Mutations in a nanobody directed at a MoaD/ThiS family protein

The nanobody covers a surface formed by the N-terminus, an exposed strand, neighboring loops and one face of a helix in its target, a MoaD/ThiS family protein from Pseudomonadota. All structures and effects described here are predictions from a model, and no binding has been measured.

Target sequence: MAHIELPSQLSSLVPAQTCFEITASNLKEVFEQIDEIAPMVRSQIFDSTGAIRQFVGLFLDEHQIHEIGHGMQPVRENSRVVIMMAVAGG

Starting nanobody sequence: EVQLQASGGGLVQAGGSLRLSCAASGRTFSILAMAWFRQAPGKEREFVTAIKRKDGSTSYTDSVKGRFTISRDNAKNTVYLEMNSLKPEDTAVYYCATATVLFRGWEGDERLYNYWGQGTQVTVSS

Here is the predicted structure of the unmutated complex.
Amino acid sequence: MAHIELPSQLSSLVPAQTCFEITASNLKEVFEQIDEIAPMVRSQIFDSTGAIRQFVGLFLDEHQIHEIGHGMQPVRENSRVVIMMAVAGG
Amino acid sequence: EVQLQASGGGLVQAGGSLRLSCAASGRTFSILAMAWFRQAPGKEREFVTAIKRKDGSTSYTDSVKGRFTISRDNAKNTVYLEMNSLKPEDTAVYYCATATVLFRGWEGDERLYNYWGQGTQVTVSS
């Protein structure tokens, strides 16, 4: 299973906790699975063109993903996907 | 998406047995847990039992421990609820549910299950 960590700023958009587990083989599937339980999260991470928003960091196994593209980056058993949101001025 | 078909309900005498089935179809690879809930007339829906896909661990509500057994057939993407020593208070519509995302505390919280079957009626006569 892949481990997902969303920033606390998004806690109102998820049904329980901002850390949870899913089954996925790539980043495309990660966000598709998140859509099923928290459909408002995608627009907080990506803009209307699909680019990662300026103050958002997306990390796969501690490596920052600067462009998701088609989302084919591989996700393995026990991979960690971490989304961080910067605080303005801080 | 996941579709769930529950079956096996019916009328049974107190002390009797029934076996419920819940077959999953669609994106079954994403299922991480399956559960049974039940709703008696005029009552809130309540957790009965769950089984985790990865390790097969199970959880039961206290009122059914020792009488009900959940099991899974991985090849058929089906879970079963074997109900023994049935009591009139077990009368309810039994719903199966799946979770494709695992949160802490997932077992008994119906809000954490994202796909639900239509239910099957179990009636236990005295």
């Amino acid at each position: 299973m892949a481990h997902i960590e969303l920033p606390s700023q998004l806690s109102s958009l998820v049904p329980a906790q901002t850390c949870f587990e899913i089954t996925a083989s790539n980043l495309k599937e990660v966000f598709e699975q998140i859509d099923e339980i928290a459909p408002m999260v995608r627009s907080q991470i990506f803009d209307s063109t699909g680019a990662i928003r300026q103050f958002v960091g997306l990390f796969l196994d501690e490596h920052q993903i600067h462009e998701i593209g088609h989302g084919m980056q591989p996700v393995r058993e026990n991979s960690r996907v971490v989304i961080m949101m910067a605080v303005a001025g801080g | 998406e996941v579709q769930l078909q529950a079956s096996g309900g019916g009328l049974v005498q107190a002390g009797g047995s029934l076996r419920l089935s819940c077959a999953a179809s669609g994106r079954t690879f994403s299922i991480l847990a399956m559960a049974w809930f039940r709703q008696a007339p005029g009552k809130e829906r309540e957790f009965v039992t769950a089984i985790k896909r990865k390790d097969g661990s199970t959880s039961y509500t206290d009122s059914v421990k020792g009488r009900f057994t959940i099991s899974r057939d991985n090849a058929k993407n089906t879970v079963y609820l074997e109900m023994n020593s049935l009591k009139p208070e077990d009368t309810a519509v039994y719903y199966c549910a799946t979770a494709t995302v695992l949160f802490r505390g997932w077992e008994g919280d119906e809000r954490l299950y994202n796909y639900w079957g239509q239910g099957t009626q179990v009636t236990v006569s005295s």

Numbering is sequential along each chain, without an antibody scheme. In the starting complex, CDR3 residues Val101 to Arg104 lie along the target strand and the loop before it. Binder Arg27, Thr100 and Tyr115 make polar contacts with target Glu36 on the helix, and binder Lys54 pairs with target Glu77. All mutations are in the nanobody. Each variant is made from, and compared with, the template, which is the best design up to that point.

1. The predicted effect of Arg104Leu with Tyr115His on binding is a large reduction. In the template, CDR3 residues Arg104 and Tyr115 form hydrogen bonds with target Gln17 and Glu36, respectively, the first involving the backbone. The shorter histidine may not reach Glu36, but the variant cannot be placed reliably on the target, so its contacts are unknown. Neither mutation is kept.

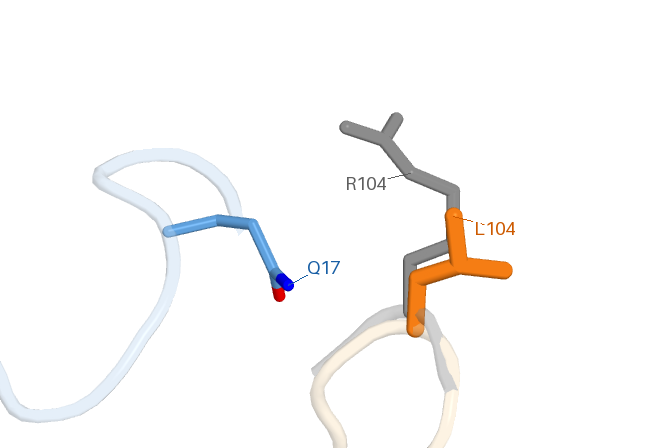
Arg104Leu near target Gln17, with the old side chain in gray, the new one in orange and target residues in blue. Only one of the repeated predictions is pictured each time, with dashes for its possible hydrogen bonds; the text goes by what most predictions agree on, which may be fewer bonds.

2. Upon Leu102Lys, the complex is predicted to form less readily. CDR3 Leu102 rests against target Met1 and shares a main-chain hydrogen bond with target Glu21. Lysine preserves both and adds contact with Glu21, yet binder Leu32, Lys54 and Thr100 lose their respective contacts with target Ile22, Glu77 and Glu36. A charged, flexible side chain may seat the loop less well beside methionine. The template is unchanged.

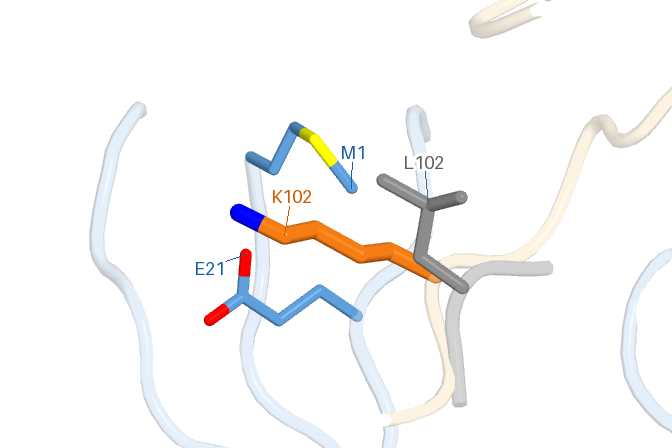
Leu102Lys with target Met1 and Glu21.

3. Checked in silico, Ser30Leu with Phe103Met looks like a major downgrade. Ser30 in CDR1 only grazes target Gln33, whereas Phe103 in CDR3 nestles among target Pro15, Ala16, Gln17 and Phe20. Loss of this well-surrounded ring is the likelier cause, although the mutations are not separated and no dependable binding geometry emerges. Both are discarded.

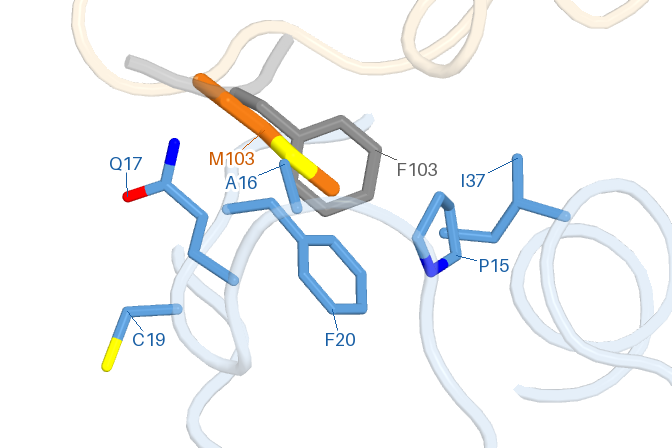
Phe103Met with target Pro15, Ala16, Gln17 and Phe20.

4. Applied to the template, Ala99Val is predicted to favor binding strongly. Neither residue at this position, near the base of CDR3, makes a persistent contact with the target. The gains appear elsewhere, as binder Leu102 meets target Glu21, Phe103 reaches target Ile37 and Leu112 settles against target Pro15. The larger, β-branched valine may brace the loop in a shape that fits the surface. This variant becomes the template.

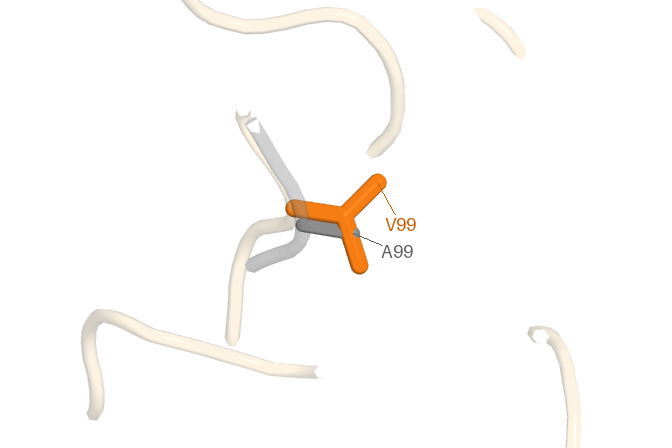
Ala99Val, with no target residue close enough to be drawn.

5. Predicted affinity after Ser30Ala with Leu112Thr is greatly reduced. Position 30 remains marginal, with alanine skimming target Thr23 and Gln33. In CDR3, Leu112 covers target Pro15 and Ala16, while the smaller, polar threonine only brushes Ala16. Binder Asn114 gains contact with target Ile37, but Leu102 and Arg104 loosen from target Glu21 and Gln17. Lost nonpolar cover at position 112 is a plausible cause, and the template stands.

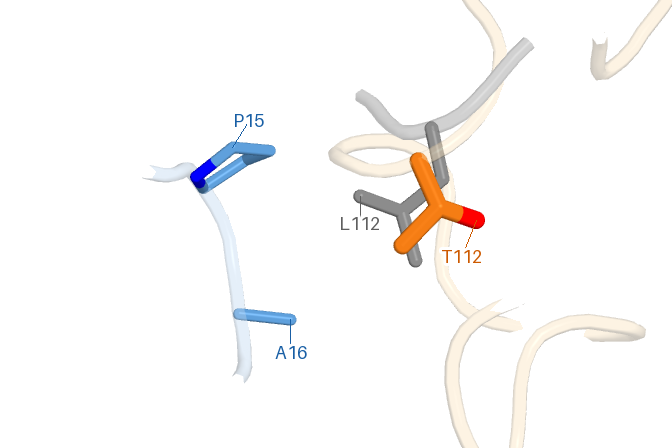
Leu112Thr with target Pro15 and Ala16.

6. For Ser30Lys with Gly105Asn, the model expects binding to rise. Lys30 extends along target Gln33, which serine scarcely reaches, and forms a salt bridge with target Glu36 as binder Arg27 gives up its own. Binder Phe103 also picks up target Val14. Position 105 in CDR3 has no lasting target contact before or after. A long, basic side chain suits the acidic helix, but an effect of Asn105 on loop shape cannot be excluded. Both mutations enter the template.

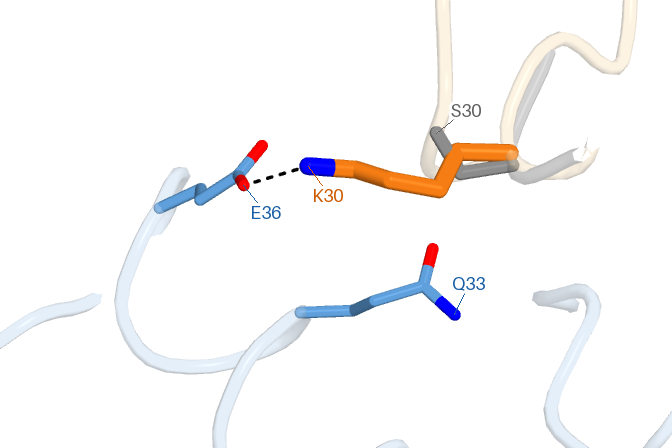
Ser30Lys with target Gln33 and Glu36.

7. Judged against this template, the computed effect of Leu102Lys with Leu112Ile is a large loss of binding. Lys102 again keeps target Met1 and the main-chain bond to target Glu21. Ile112 leaves target Pro15, which binder Arg111 now lies against, and only skirts target Ala16. Binder Leu32, Lys54 and Arg104 also lose contacts. Since isoleucine is as nonpolar as leucine, shape may matter at position 112. The pair is dropped.

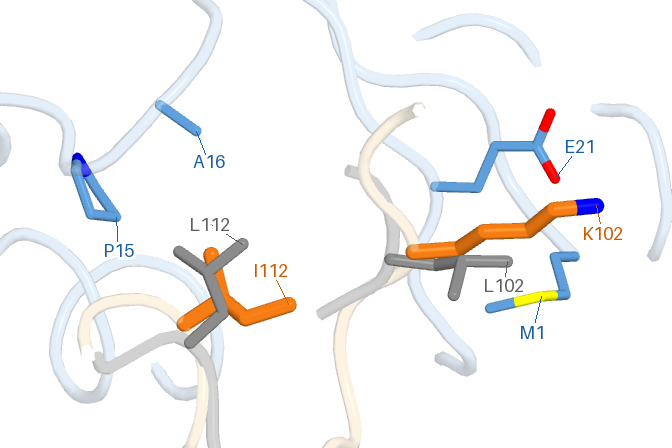
Leu102Lys and Leu112Ile with target Met1, Pro15, Ala16 and Glu21.

8. With Leu102Lys alone on the same template, the modelled complex forms less readily. Lysine retains the leucine's contacts and adds a salt bridge with target Glu21. However, binder Arg27 loses a salt bridge with target Glu32, Phe103 leaves target Val14, and Arg111 loses its hydrogen bond to the backbone of target Pro15. The new ion pair apparently does not offset these losses, and Leu102 stays. The decline is milder than in variant 7, suggesting that Leu112Ile carries its own cost.

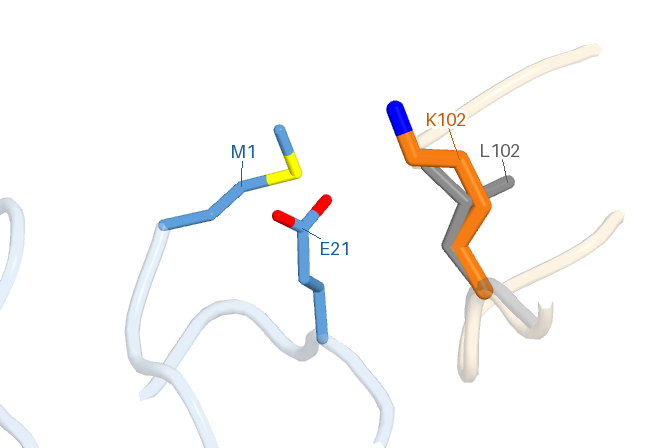
Leu102Lys beside target Met1 and Glu21.

9. In silico, Phe103Pro with Arg104Asn appears to be a severe downgrade. The template's Phe103 contacts target Val14 through Gln17 as well as Phe20, and Arg104 lies against target Gln17 in addition to their backbone hydrogen bond. Proline removes the aromatic ring and constrains the main chain, which could disturb the whole segment. The model finds no trustworthy arrangement for the complex, and the template is retained.

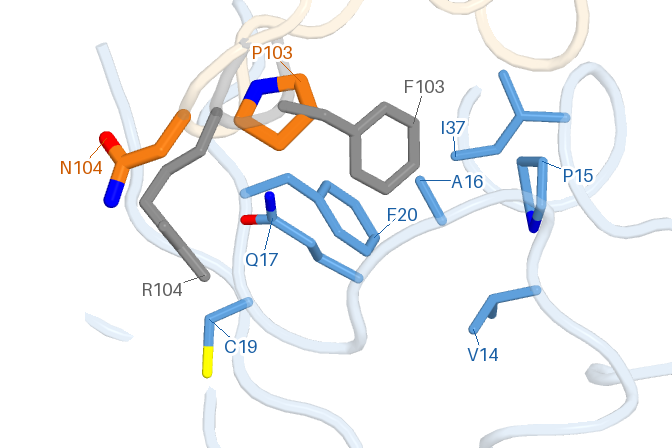
Phe103Pro and Arg104Asn with target Val14, Pro15, Ala16, Gln17 and Phe20.

10. Introducing Phe29Trp with Leu32Phe into CDR1 favors binding in the prediction. Phe29 makes only glancing contact with target Thr23 and Glu29, whereas the broader tryptophan ring lies against both. Phe32 keeps the leucine's contact with target Met1 but not that with target Ile22, and binder Phe103 releases target Val14. Added coverage by Trp29 is the visible gain, though neither mutation is tested alone. Both are carried forward in the new template.

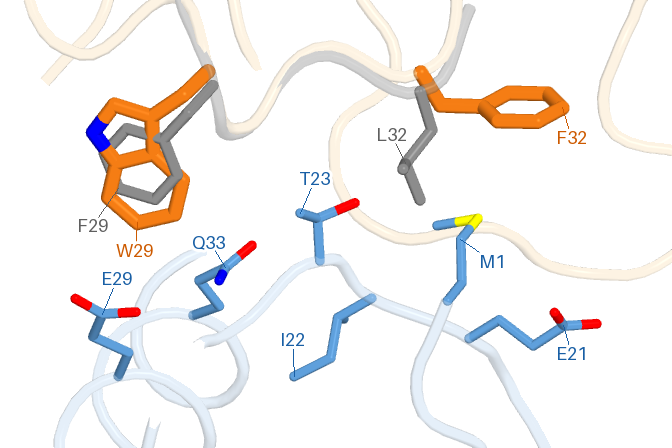
Phe29Trp and Leu32Phe with target Met1, Ile22, Thr23 and Glu29.

11. After Trp29Leu with Leu102Phe, computed affinity is sharply reduced. Leu29 loses target Glu29 and hardly reaches target Thr23. Phe102 maintains its interactions with target Glu21 but no longer contacts target Met1, and binder Arg104 loosens from target Gln17. Leucine may be too small for the first site and a rigid ring poorly shaped for the second. The template is kept.

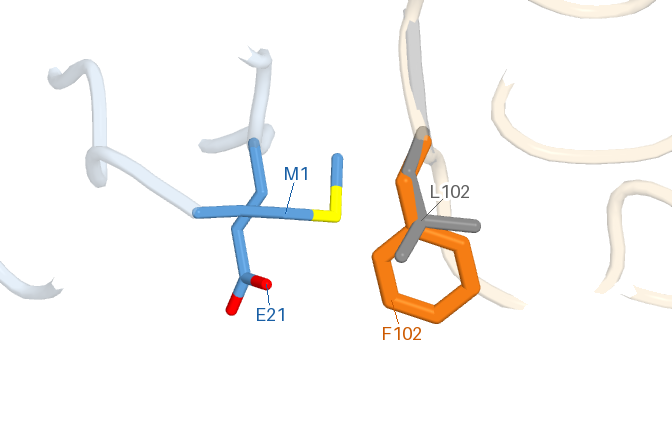
Leu102Phe with target Met1 and Glu21.

12. For Arg104Leu with Leu112Thr, binding is expected to fall steeply. Leu104 preserves both the backbone hydrogen bond and the close contact with target Gln17. Thr112 abandons target Pro15 and only grazes target Ala16 and Ile37. The contacts point to position 112, as in variant 5, but Arg104Leu also appears in the poorly scoring variant 1 and cannot be assumed harmless. Neither is adopted.

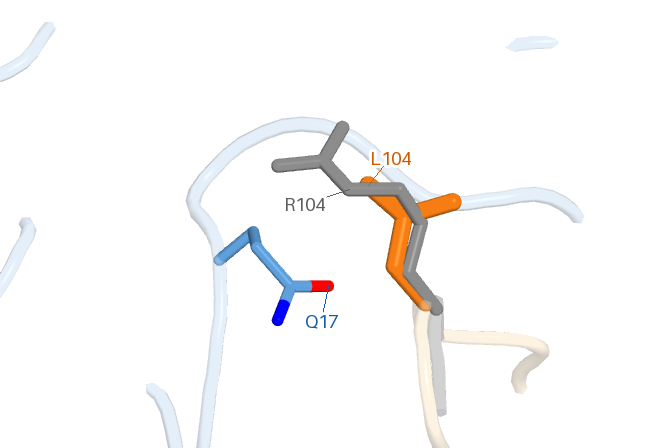
Arg104Leu beside target Gln17.

13. The modelled effect of Leu102Gly with Tyr115Phe is a large reduction in binding. Glycine keeps the main-chain bond to target Glu21 but has no side chain to lay against it or target Met1. Phe115 lacks the hydroxyl that bonds to target Glu36, and binder Leu112 slips off target Ala16. Each mutation removes an interaction, so both may contribute. The template does not change.

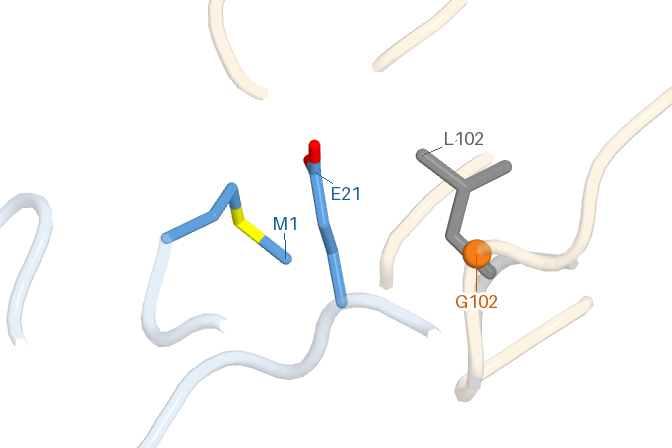
Leu102Gly with target Met1 and Glu21.

14. Upon Trp29Phe with Leu102Val, the complex is predicted to form about as readily. Phe29 holds target Glu29 but gives up target Thr23. Val102 reproduces the leucine's contacts with target Met1 and Glu21, while the salt bridge between binder Lys54 and target Glu77 disappears. An aromatic ring at 29 and a branched aliphatic group at 102 appear sufficient in this combination. With no clear gain, the template remains.

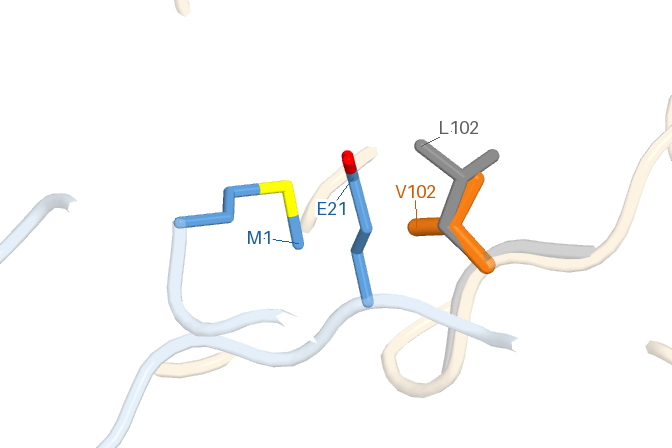
Leu102Val with target Met1 and Glu21.

15. Evaluated in silico, Arg27Lys with Asn114Phe looks roughly neutral. In CDR1, Lys27 fails to sustain the arginine's salt bridge with target Glu32. In CDR3, Asn114 sits at the fringe of target Glu36 and Ile37, whereas phenylalanine makes firm nonpolar contact with Ile37. Binder Arg111 loses its hydrogen bond to target Pro15. The gain and losses may cancel, or each may be minor. The mutations are not carried forward.

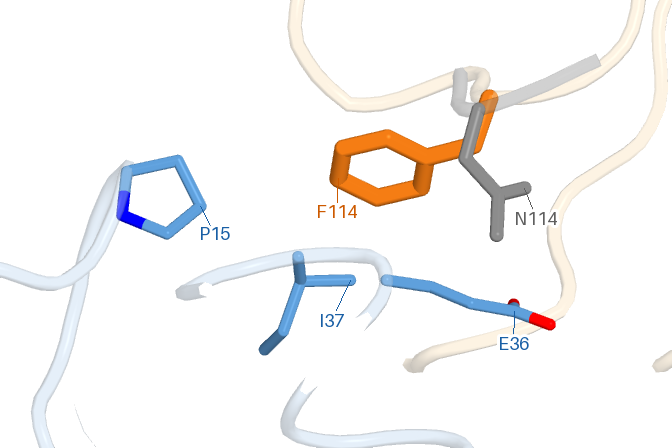
Asn114Phe with target Pro15, Glu36 and Ile37.

16. Applied together, Phe32Tyr and Phe103Met are predicted to disfavor binding strongly. Tyr32 still contacts target Met1, and Met103 reaches the same target residues as the phenylalanine. Binder Leu112 loses target Ala16, while Arg111 gains contact with target Pro15. These small shifts do not explain the size of the decline. Together with variant 3, the result suggests that flexible methionine is a poor substitute for the ring, although the Tyr32 hydroxyl may also be unfavorable. Both are set aside.

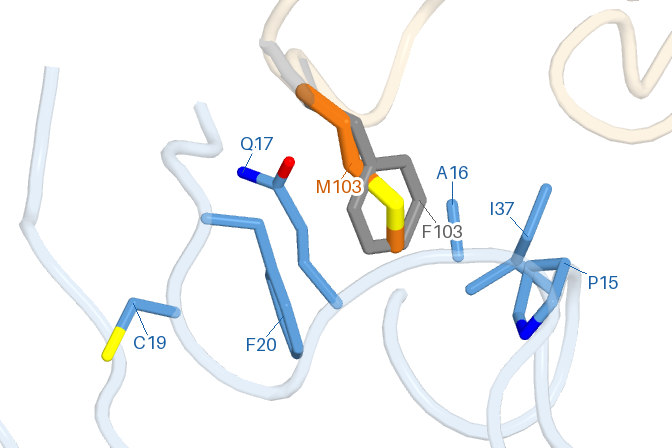
Phe103Met among target Pro15, Ala16, Gln17 and Phe20.

17. Modelled affinity after Arg27Asn with Leu102Ala is reduced. The uncharged Asn27 loses the salt bridge with target Glu32. Ala102 maintains the interactions with target Glu21 but falls short of target Met1, and binder Phe103 regains target Val14. Because the same salt bridge is lost in the neutral variant 15, the shortened side chain at 102 is the more likely cause. The template is left as it is.

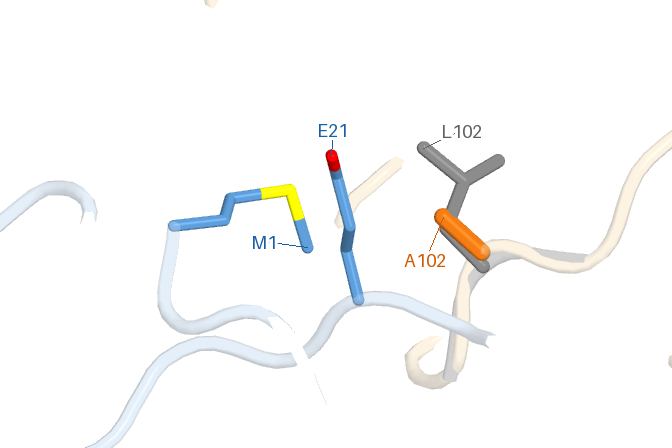
Leu102Ala with target Met1 and Glu21.

18. For Arg111Asp with Tyr115Met, the model expects binding to fall. Arg111 in CDR3 donates a hydrogen bond to the backbone of target Pro15, and Tyr115 donates one to target Glu36. Neither new side chain can serve as a donor, and neither stays in contact with the target. Binder Leu112 also separates from target Pro15 and Ala16, and Arg104 loosens from target Gln17, suggesting a wider shift of the loop. Neither mutation is retained.

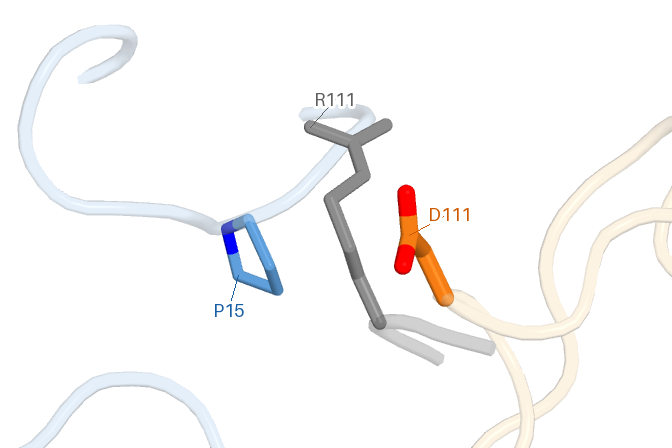
Arg111Asp near target Pro15.

The best design overall is variant 10, which carries Phe29Trp, Ser30Lys, Leu32Phe, Ala99Val and Gly105Asn. It is predicted to bind far better than the starting nanobody, and its interface is modelled with confidence.

Final nanobody sequence: EVQLQASGGGLVQAGGSLRLSCAASGRTWKIFAMAWFRQAPGKEREFVTAIKRKDGSTSYTDSVKGRFTISRDNAKNTVYLEMNSLKPEDTAVYYCATVTVLFRNWEGDERLYNYWGQGTQVTVSS

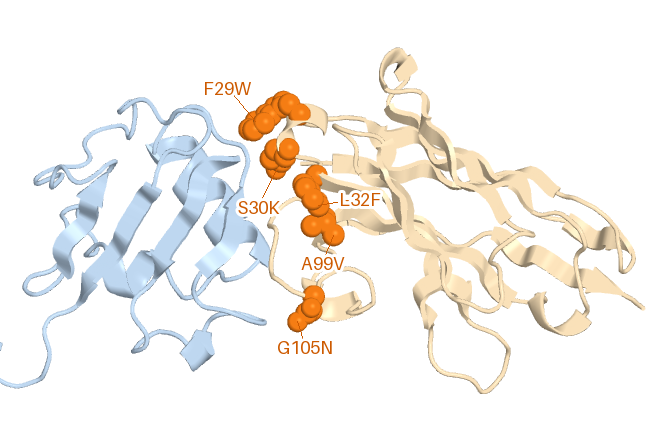
The whole final complex, with the target in pale blue, the nanobody in pale orange and the side chains that differ from the start as orange spheres.

On this target, the predictions favor a largely nonpolar CDR3 laid along the exposed strand and adjoining loop. Binder Val101, which is never varied, contacts target Phe20, Ile22 and Ile37. Position 102 bonds to the main chain of target Glu21 and does best with leucine or valine against target Met1. Phenylalanine is favored at 103, between target Pro15 to Gln17 and Phe20, and leucine at 112, over target Pro15 and Ala16. Valine at 99 gives a large predicted gain without contacting the target, probably by supporting the loop.

Around this core, the predictions favor aromatic CDR1 residues at 29 and 32, facing target Glu29 and Met1, respectively. Target Glu36 is well served by lysine at 30 and the tyrosine hydroxyl at 115, though it also lies near the like-charged binder Glu1. Arginines at 104 and 111 engage the target loop, whereas the salt bridges from binder Arg27 and Lys54 can be lost in variants that remain neutral.

The predictions argue against lysine at 102, even when it pairs with target Glu21. With less certainty, since these mutations occur only in pairs, they also argue against glycine, alanine or phenylalanine at 102, threonine or isoleucine at 112, replacement of Arg104, and removal of the ring at 103 or the hydroxyl at 115.